# Minibinder design against 2,4-dihydroxyhept-2-ene-1,7-dioic acid aldolase

The target is 2,4-dihydroxyhept-2-ene-1,7-dioic acid aldolase from Candidatus Roizmanbacteria.

Target sequence: MLNYVKRFDVWFKIKPQLDDLSSYPKFQEGDVWWCHIGENVGHEECGKGNKFLRPVIVLKKFNNRIFFGIPTSSKLKESPFYRPFVIKGIRVSALMSQMRLFDVKRLLYKQGKISPNELVFFKKDFIKLLIKK

Starting binder: GRREELERLRADHIESWSANILKLLVAMAEASRARGDSDDSYVEAFDRGMEIASRRFDASLERKLEEFYRRHRHQ

Backbone model:
């Protein structure tokens, strides 16, 4: 029980350190990066482990500081919001309901890259979900 | 402090524009669907919507930063 409260305290120490970074990696659309997601509110996706990390697909690069991304999960579910894909030979899910803008300061290291064709499918599938009844 | 306030301003801007992007993409996709365009048009709608959103995001943030620095110029 008390461990969850302490995890918020741990994230609070990491977050300012990320914000103070003076250099950041270069990244490209289609990249998949381990990102410091942290602890978040309610049903929002949180990071895992001591560094609060989760892989995020770079769907669209706004500039060298900001990208629109899709967090991922090792969980596979029968849901349109858990879109399966393969990265580094492992089947995982893209969390289609959790897409948002991310600051480049959250990037830790690159896990891999999805193909240009897969990137096109993610874009198409996302739009279909937005307008689906 | 001043640094914390700036951090909050940037974080709030990112959060609000995540919602604005979704609204823009929905509007563009609905227009494409109403015209009877193929599924391939959704990729174009996504890319065009993101281009528009990126420009508006940057312009809006620049105005907020200019206002922020003007308010704290002599402090």
């Amino acid at each position: 029980m008390l461990n969850y409260v302490k995890r918020f305290d741990v994230w609070f120490k990491i977050k300012p350190q990320l914000d103070d970074l003076s250099s950041y990696p270069k990244f490209q659309e289609g990249d998949v990066w381990w990102c410091h997601i942290g602890e978040n509110v309610g049903h929002e996706e949180c990071g895992k482990g001591n560094k609060f990390l989760r892989p995020v697909i770079v769907l669209k690069k706004f500039n060298n500081r900001i990208f629109f991304g899709i967090p991922t999960s090792s969980k596979l579910k029968e849901s349109p919001f858990y879109r399966p894909f393969v990265i580094k030979g492992i089947r995982v899910s893209a969390l289609m309901s959790q897409m948002r803008l991310f600051d480049v300061k959250r990037l830790l290291y690159k896990q891999g890259k999805i193909s240009p064709n897969e990137l096109v499918f993610f874009k198409k599938d996302f739009i279909k979900l937005l307008i689906k009844k | 402090g001043r640094r914390e306030e700036l951090e909050r301003l940037r974080a709030d801007h990112i959060e609000s524009w995540s919602a604005n992007i979704l609204k823009l993409l929905v509007a563009m996709a609905e227009a494409s669907r109403a015209r009877g365009d193929s599924d391939d048009s959704y990729v174009e709608a996504f890319d065009r919507g993101m281009e528009i959103a990126s420009r508006r995001f940057d312009a809006s943030l620049e105005r907020k930063l200019e206002e922020f620095y003007r308010r704290h110029r002599h402090q």

Each effect described here is computed from a predicted structure, and neither structures nor outcomes are measured.

## S18Q and I21L

With S18Q and I21L, predicted binding is much weaker. In the starting design, binder Ser18 hydrogen-bonds to the target's Leu101 backbone, while Ile21 rests against target Phe62, Phe68 and Leu101. The variant has no reliable placement, so its contacts cannot explain the loss. The start remains the template, the best design so far.

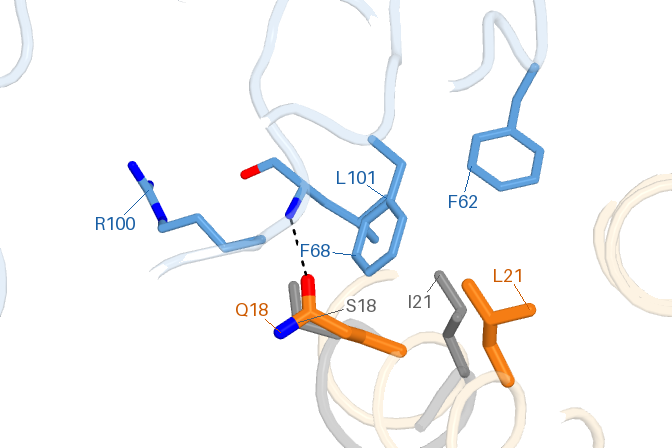
S18Q and I21L near target Phe62, Phe68, Arg100 and Leu101, with old side chains gray, new ones orange and target residues blue. Here and below, any dashes link polar atoms that lie close in one sampled model; the discussion ignores those that don't recur across predictions.

## S18Q and V26A

Pairing S18Q with V26A gives a design predicted to bind far worse. Binder Gln18 touches target Arg100 and Leu101 but lacks serine's backbone hydrogen bond, and the smaller Ala26 only grazes target Leu130. Binder Leu25 also loses Leu130, and Arg33 its hydrogen bond to target Ile131. These losses may add up, and the template stays.

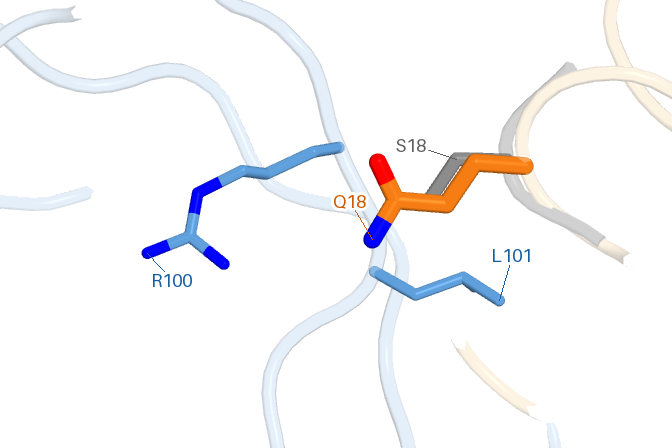
S18Q beside target Arg100 and Leu101.

## V43R and F46V

The V43R and F46V variant is expected to be a much weaker binder, and is dropped. Its position on the target is uncertain. Arginine would put a positive charge beside target Lys124, and valine may underfill the space that binder Phe46 occupies among target Leu59, Lys60, Lys123, Phe126 and Ile127.

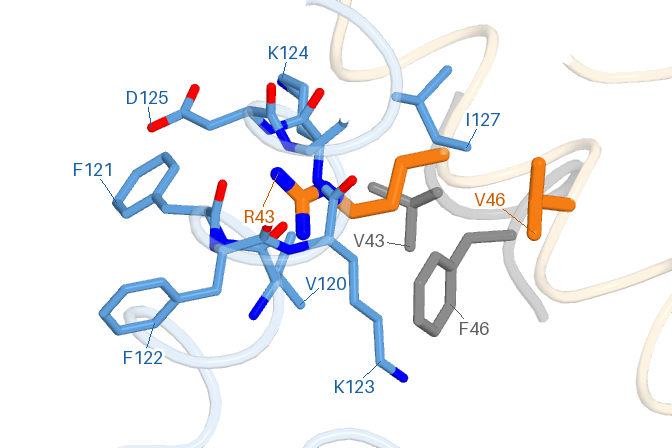
V43R and F46V overlaid on the template's pose, near target Lys123, Lys124, Phe126 and Ile127.

## A29M and D39W

After A29M and D39W, predicted binding is far weaker, with no dependable pose. Tryptophan cannot form the salt bridge that binder Asp39 makes with target Lys128, and methionine may be too large where Ala29 meets target Ile131. Neither is kept.

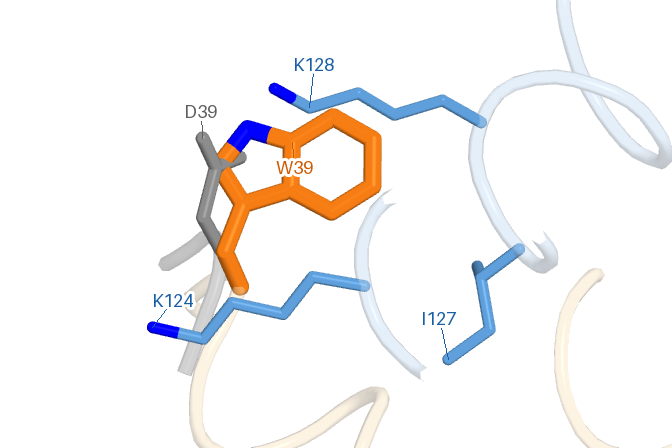
D39W near target Lys124, Ile127 and Lys128.

## D39E and D58N

D39E with D58N is predicted to bind better and becomes the template. Binder Glu39 preserves the salt bridge to target Lys128. Where Asp58 hardly reached target Asn63, the neutral amide of Asn58 hydrogen-bonds to it and to the Phe62 backbone. Binder Glu7 also gains salt bridges to target Arg65 and Lys105. The new polar contacts plausibly help, though this step does not separate the two substitutions.

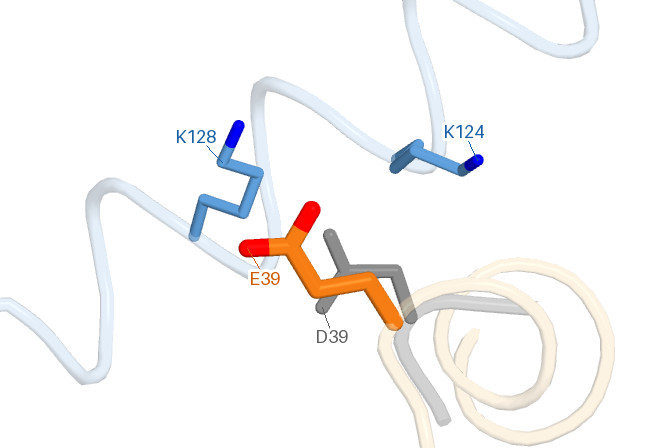
D39E with target Lys124 and Lys128.

## S54K and F57Y

S54K and F57Y leave predicted binding about the same, so the template stands. Binder Lys54 lies against target Phe62 as serine did. Tyr57 retains phenylalanine's contacts with target Phe62, Ile66 and Leu101, presumably because the ring is preserved.

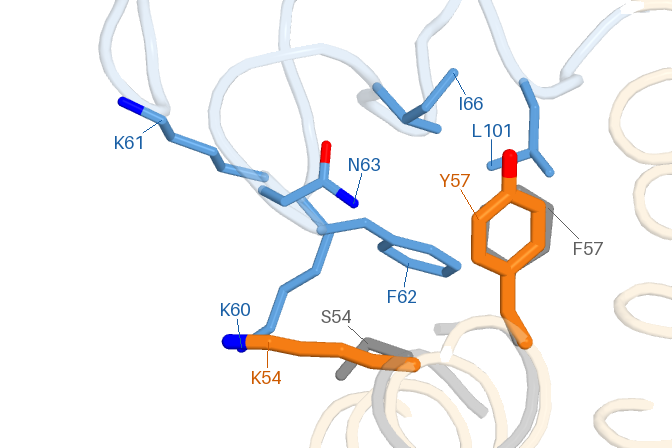
S54K and F57Y near target Phe62, Ile66 and Leu101.

## L25Y, E30A, F46M and M50A

Together, L25Y, E30A, F46M and M50A give a design expected to bind much worse, and it is set aside without a reliable pose. Binder Glu30 only brushed target Ile131, but the other three positions cover a largely hydrophobic surface. Tyr25 could crowd target Phe126 and Leu130, while Ala50 could leave a gap over Phe62 and Phe68.

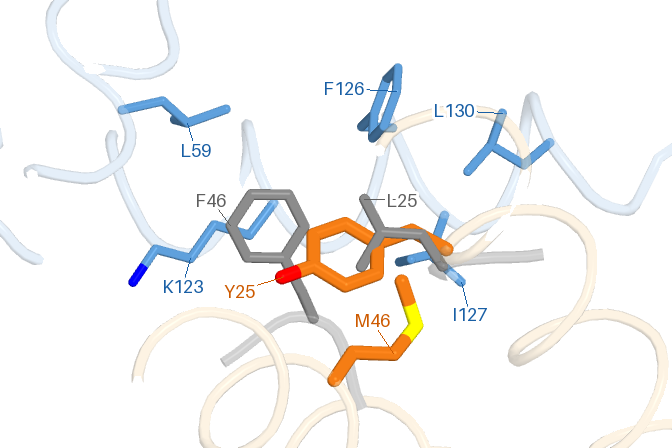
L25Y and F46M overlaid on the template's pose, near target Leu59, Phe126, Ile127 and Leu130.

## V26A and H72Y

Predicted binding is stronger with V26A and H72Y, and both are carried forward. The contacts do not explain the gain: binder Ala26 has less contact with target Leu130 than valine had, and neither residue at 72 steadily touches the target. V26A was also in a losing pair, so its effect may depend on its partners.

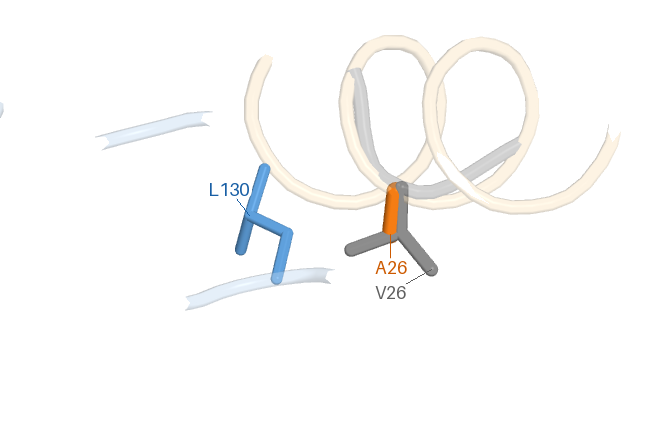
V26A beside target Leu130, with the old binder overlaid on the new pose.

## I14L and I21L

I14L plus I21L is predicted to bind far worse and is discarded. Binder Leu14 keeps target Ile66 and Leu101 but loses Asp103. Leu21 holds only target Phe68, giving up Phe62 and Leu101, and the salt bridge from binder Glu51 to target Lys60 disappears. Both variants containing I21L fare badly, suggesting that isoleucine's branching fits better at 21.

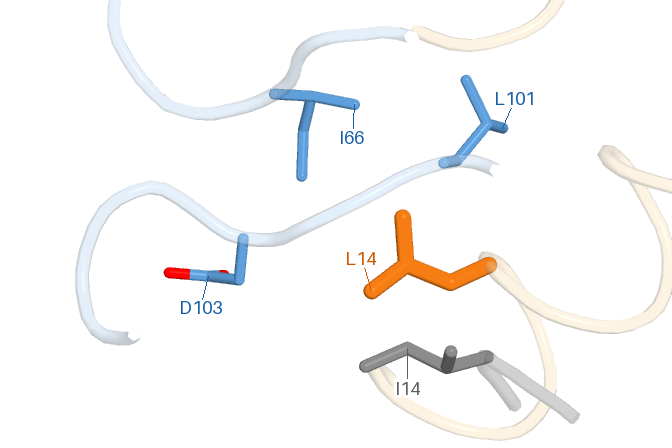
I14L near target Ile66, Leu101 and Asp103.

## V43W, A53W, S54Y and F57T

The combination of V43W, A53W, S54Y and F57T is expected to be a far weaker binder and is not retained. It cannot be placed with confidence. Large rings may crowd target Val120 and Lys124 from binder position 43, and Phe62 from 53 and 54. Threonine also removes the ring that covered target Phe62, Ile66 and Leu101.

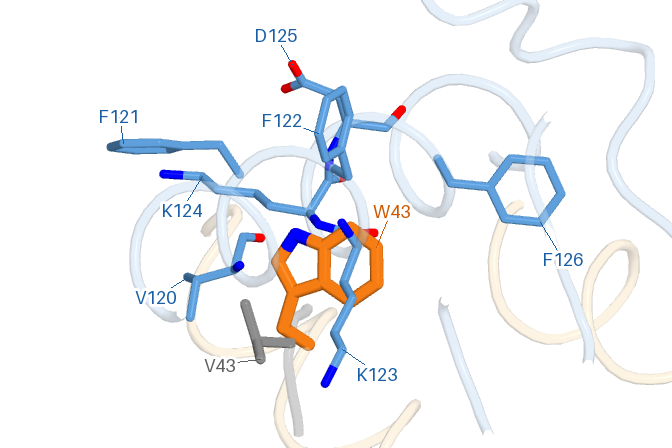
V43W overlaid on the template's pose, near target Val120, Lys123 and Lys124.

## S18Q, F46M, M50L and R73A

With S18Q, F46M, M50L and R73A, the design is predicted to bind better and takes over as the template. This time binder Gln18 both touches target Leu101 and keeps the hydrogen bond to its backbone. Met46 retains target Lys123, Phe126 and Ile127 but releases Leu59, which Leu50 picks up in place of Phe62. Position 73 has no lasting contact before or after.

Elsewhere, binder Leu25 reaches target Phe68, and binder Arg10 forms a salt bridge with target Asp19. Positions 46 and 50 may repack in a complementary way, but no single substitution can take the credit.

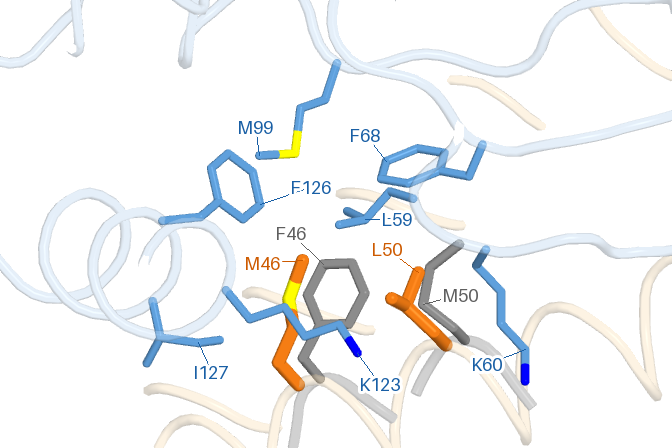
F46M and M50L near target Leu59, Phe68, Phe126 and Ile127.

## L25R and E39S

L25R and E39S make predicted binding much weaker, leaving the template in place. No trustworthy pose emerges. Binder Arg25 would probably bury a charge against target Phe68 and Phe126, and Ser39 cannot form a salt bridge with target Lys128.

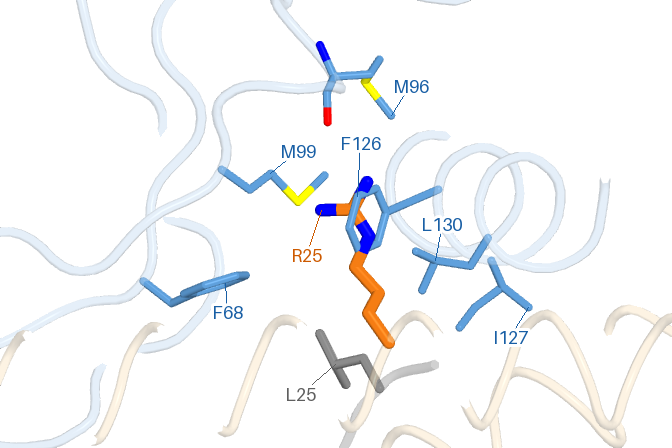
L25R overlaid on the template's pose, near target Phe68, Phe126 and Leu130.

## D40S and E66D

The D40S and E66D variant is predicted to bind about as well as the template, which stays. Binder Ser40 loses the salt bridge to target Lys124, while position 66 trades contact with target Trp11 for a salt bridge to Lys15. The changes may offset each other, or both may matter little.

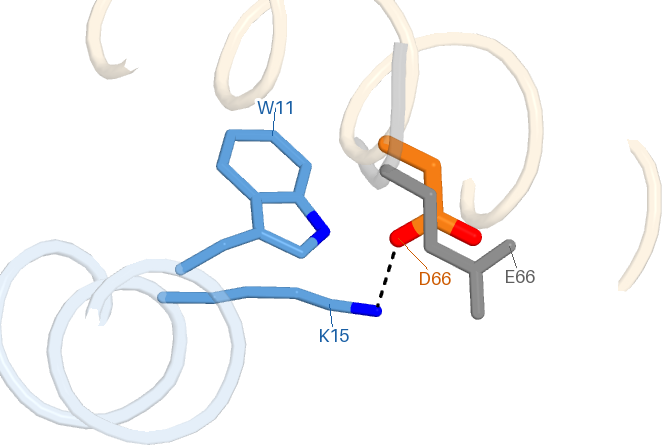
E66D with target Trp11 and Lys15.

## A29Y and E39D

A29Y with E39D is expected to be a weaker binder and is not adopted. Binder Tyr29 keeps target Ile127 and Ile131 but loses Leu130, and the shorter Asp39 no longer holds target Lys124 or Lys128. Binder Arg33 and Tyr42 both lose Ile131. Aspartate reached Lys128 in the starting design, so the bulky tyrosine may be pushing this region away.

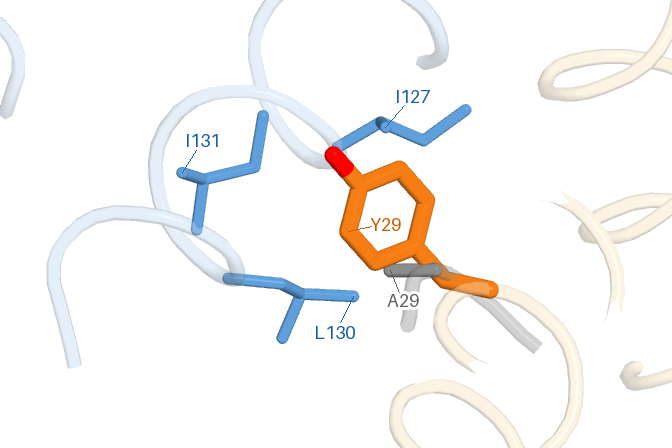
A29Y near target Ile127, Leu130 and Ile131.

## E39G and L50Y

For E39G and L50Y, predicted binding is far weaker and the pose is uncertain. Glycine removes the charge facing target Lys128 and may loosen the binder's second helix. Tyrosine may not fit where leucine meets target Leu59, Lys60 and Phe68. The template is unchanged.

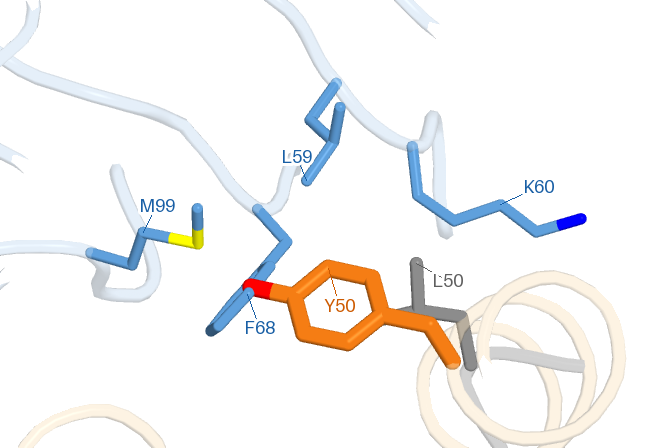
L50Y overlaid on the template's pose, near target Leu59, Lys60 and Phe68.

## R3Y and R10H

R3Y and R10H make little difference to predicted binding and are not carried forward. Binder position 3 loses a marginal contact with target Leu18. His10 still touches target Arg65, shedding both the salt bridge to Asp19 and the like-charge encounter with Arg65, effects that may cancel.

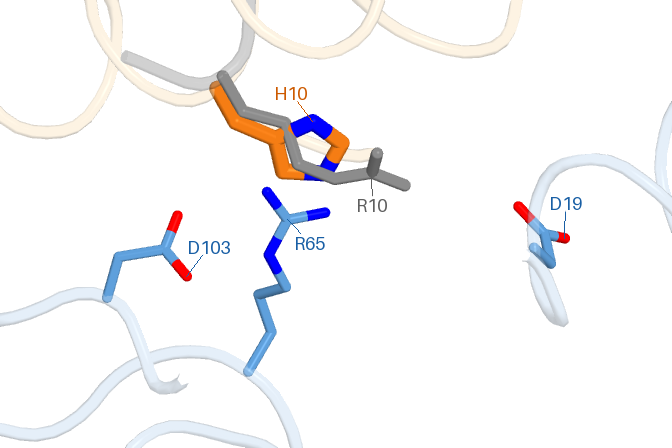
R10H near target Asp19, Arg65 and Asp103.

## R3Y and A53L

Combined with A53L, R3Y gives a design predicted to bind worse, so the template stays. Binder Tyr3 has no steady contact, and Leu53 skims target Phe62 just as alanine did. Binder Arg10 loses its salt bridge to target Asp19. Since R3Y was tolerated in the previous step, A53L is the likelier cause, though its own contacts do not show why.

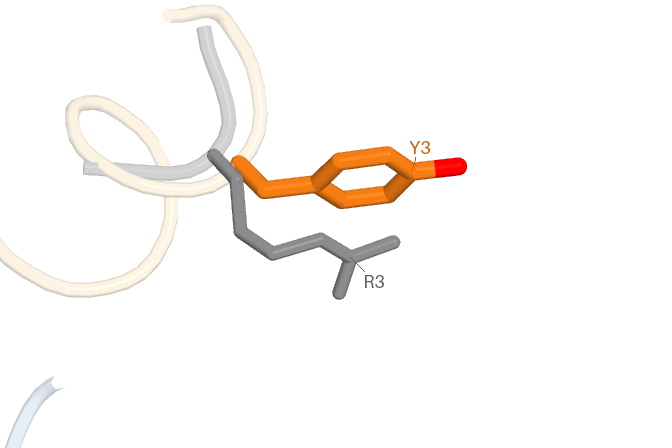
R3Y with the old binder overlaid on the new pose and no target residue close enough to draw.

## E15W and F57S

E15W and F57S yield a variant expected to bind much worse, which is dropped and has no credible pose. Binder Glu15 had no steady contact, whereas Phe57 covered target Phe62, Ile66 and Leu101. Losing that ring is the likelier cause: tyrosine is tolerated there, while both variants with a small polar residue fare badly.

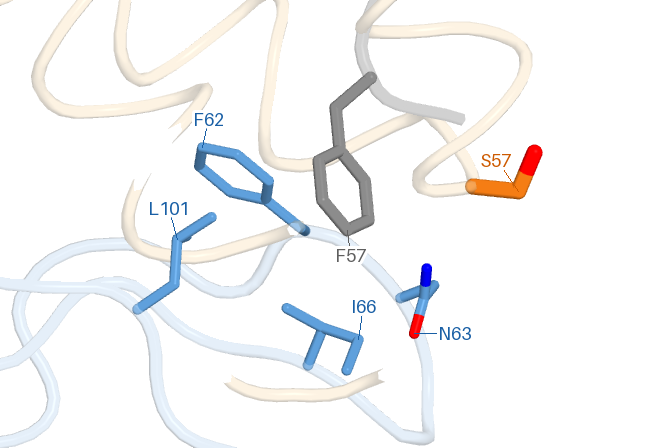
F57S overlaid on the template's pose, near target Phe62, Ile66 and Leu101.

## Final design and what the target favors

The best design comes from the S18Q, F46M, M50L and R73A step and also carries D39E, D58N, V26A and H72Y. It is predicted to bind far better than the start, with a confidently modelled interface.

Final binder: GRREELERLRADHIESWQANILKLLAAMAEASRARGDSEDSYVEAMDRGLEIASRRFNASLERKLEEFYRRYAHQ

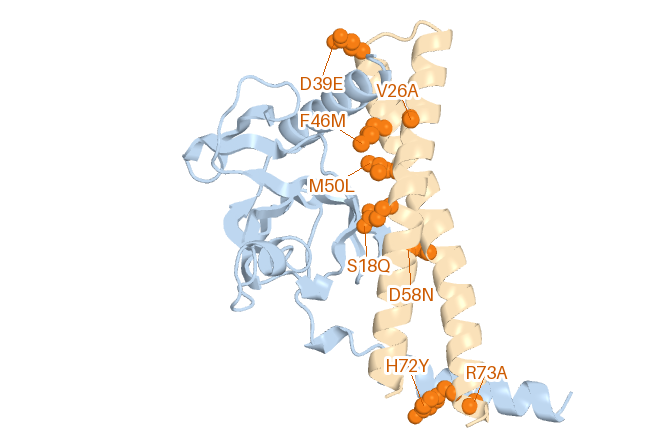
The final complex, with the target pale blue, the binder pale orange and side chains that differ from the start as orange spheres.

The predictions favor close hydrophobic packing on two neighboring target patches. Against Phe62, Ile66, Phe68 and Leu101, they prefer binder Ile14, Ile21 and an aromatic ring at 57. Across Leu59, Phe68, Phe126 and Ile127, they favor medium-sized nonpolar side chains in binder Leu25, Met46 and Leu50. Binder Ala29 and Tyr42 extend this packing to target Ile131.

Around these patches, the predictions favor an acid at binder position 39 facing target Lys128, Asn58 hydrogen-bonding to target Phe62 and Asn63, and a residue at 18 that hydrogen-bonds to the target's Leu101 backbone. The salt bridges from binder positions 10 and 40 appear more negotiable.

Changes to avoid in the binder are leucine at 21, arginine or tyrosine at 25, larger residues at 29, 43 or 53, alanine or tyrosine at 50, and loss of the acid at 39 or the ring at 57. Every step combines substitutions, so these position-by-position preferences remain inferences.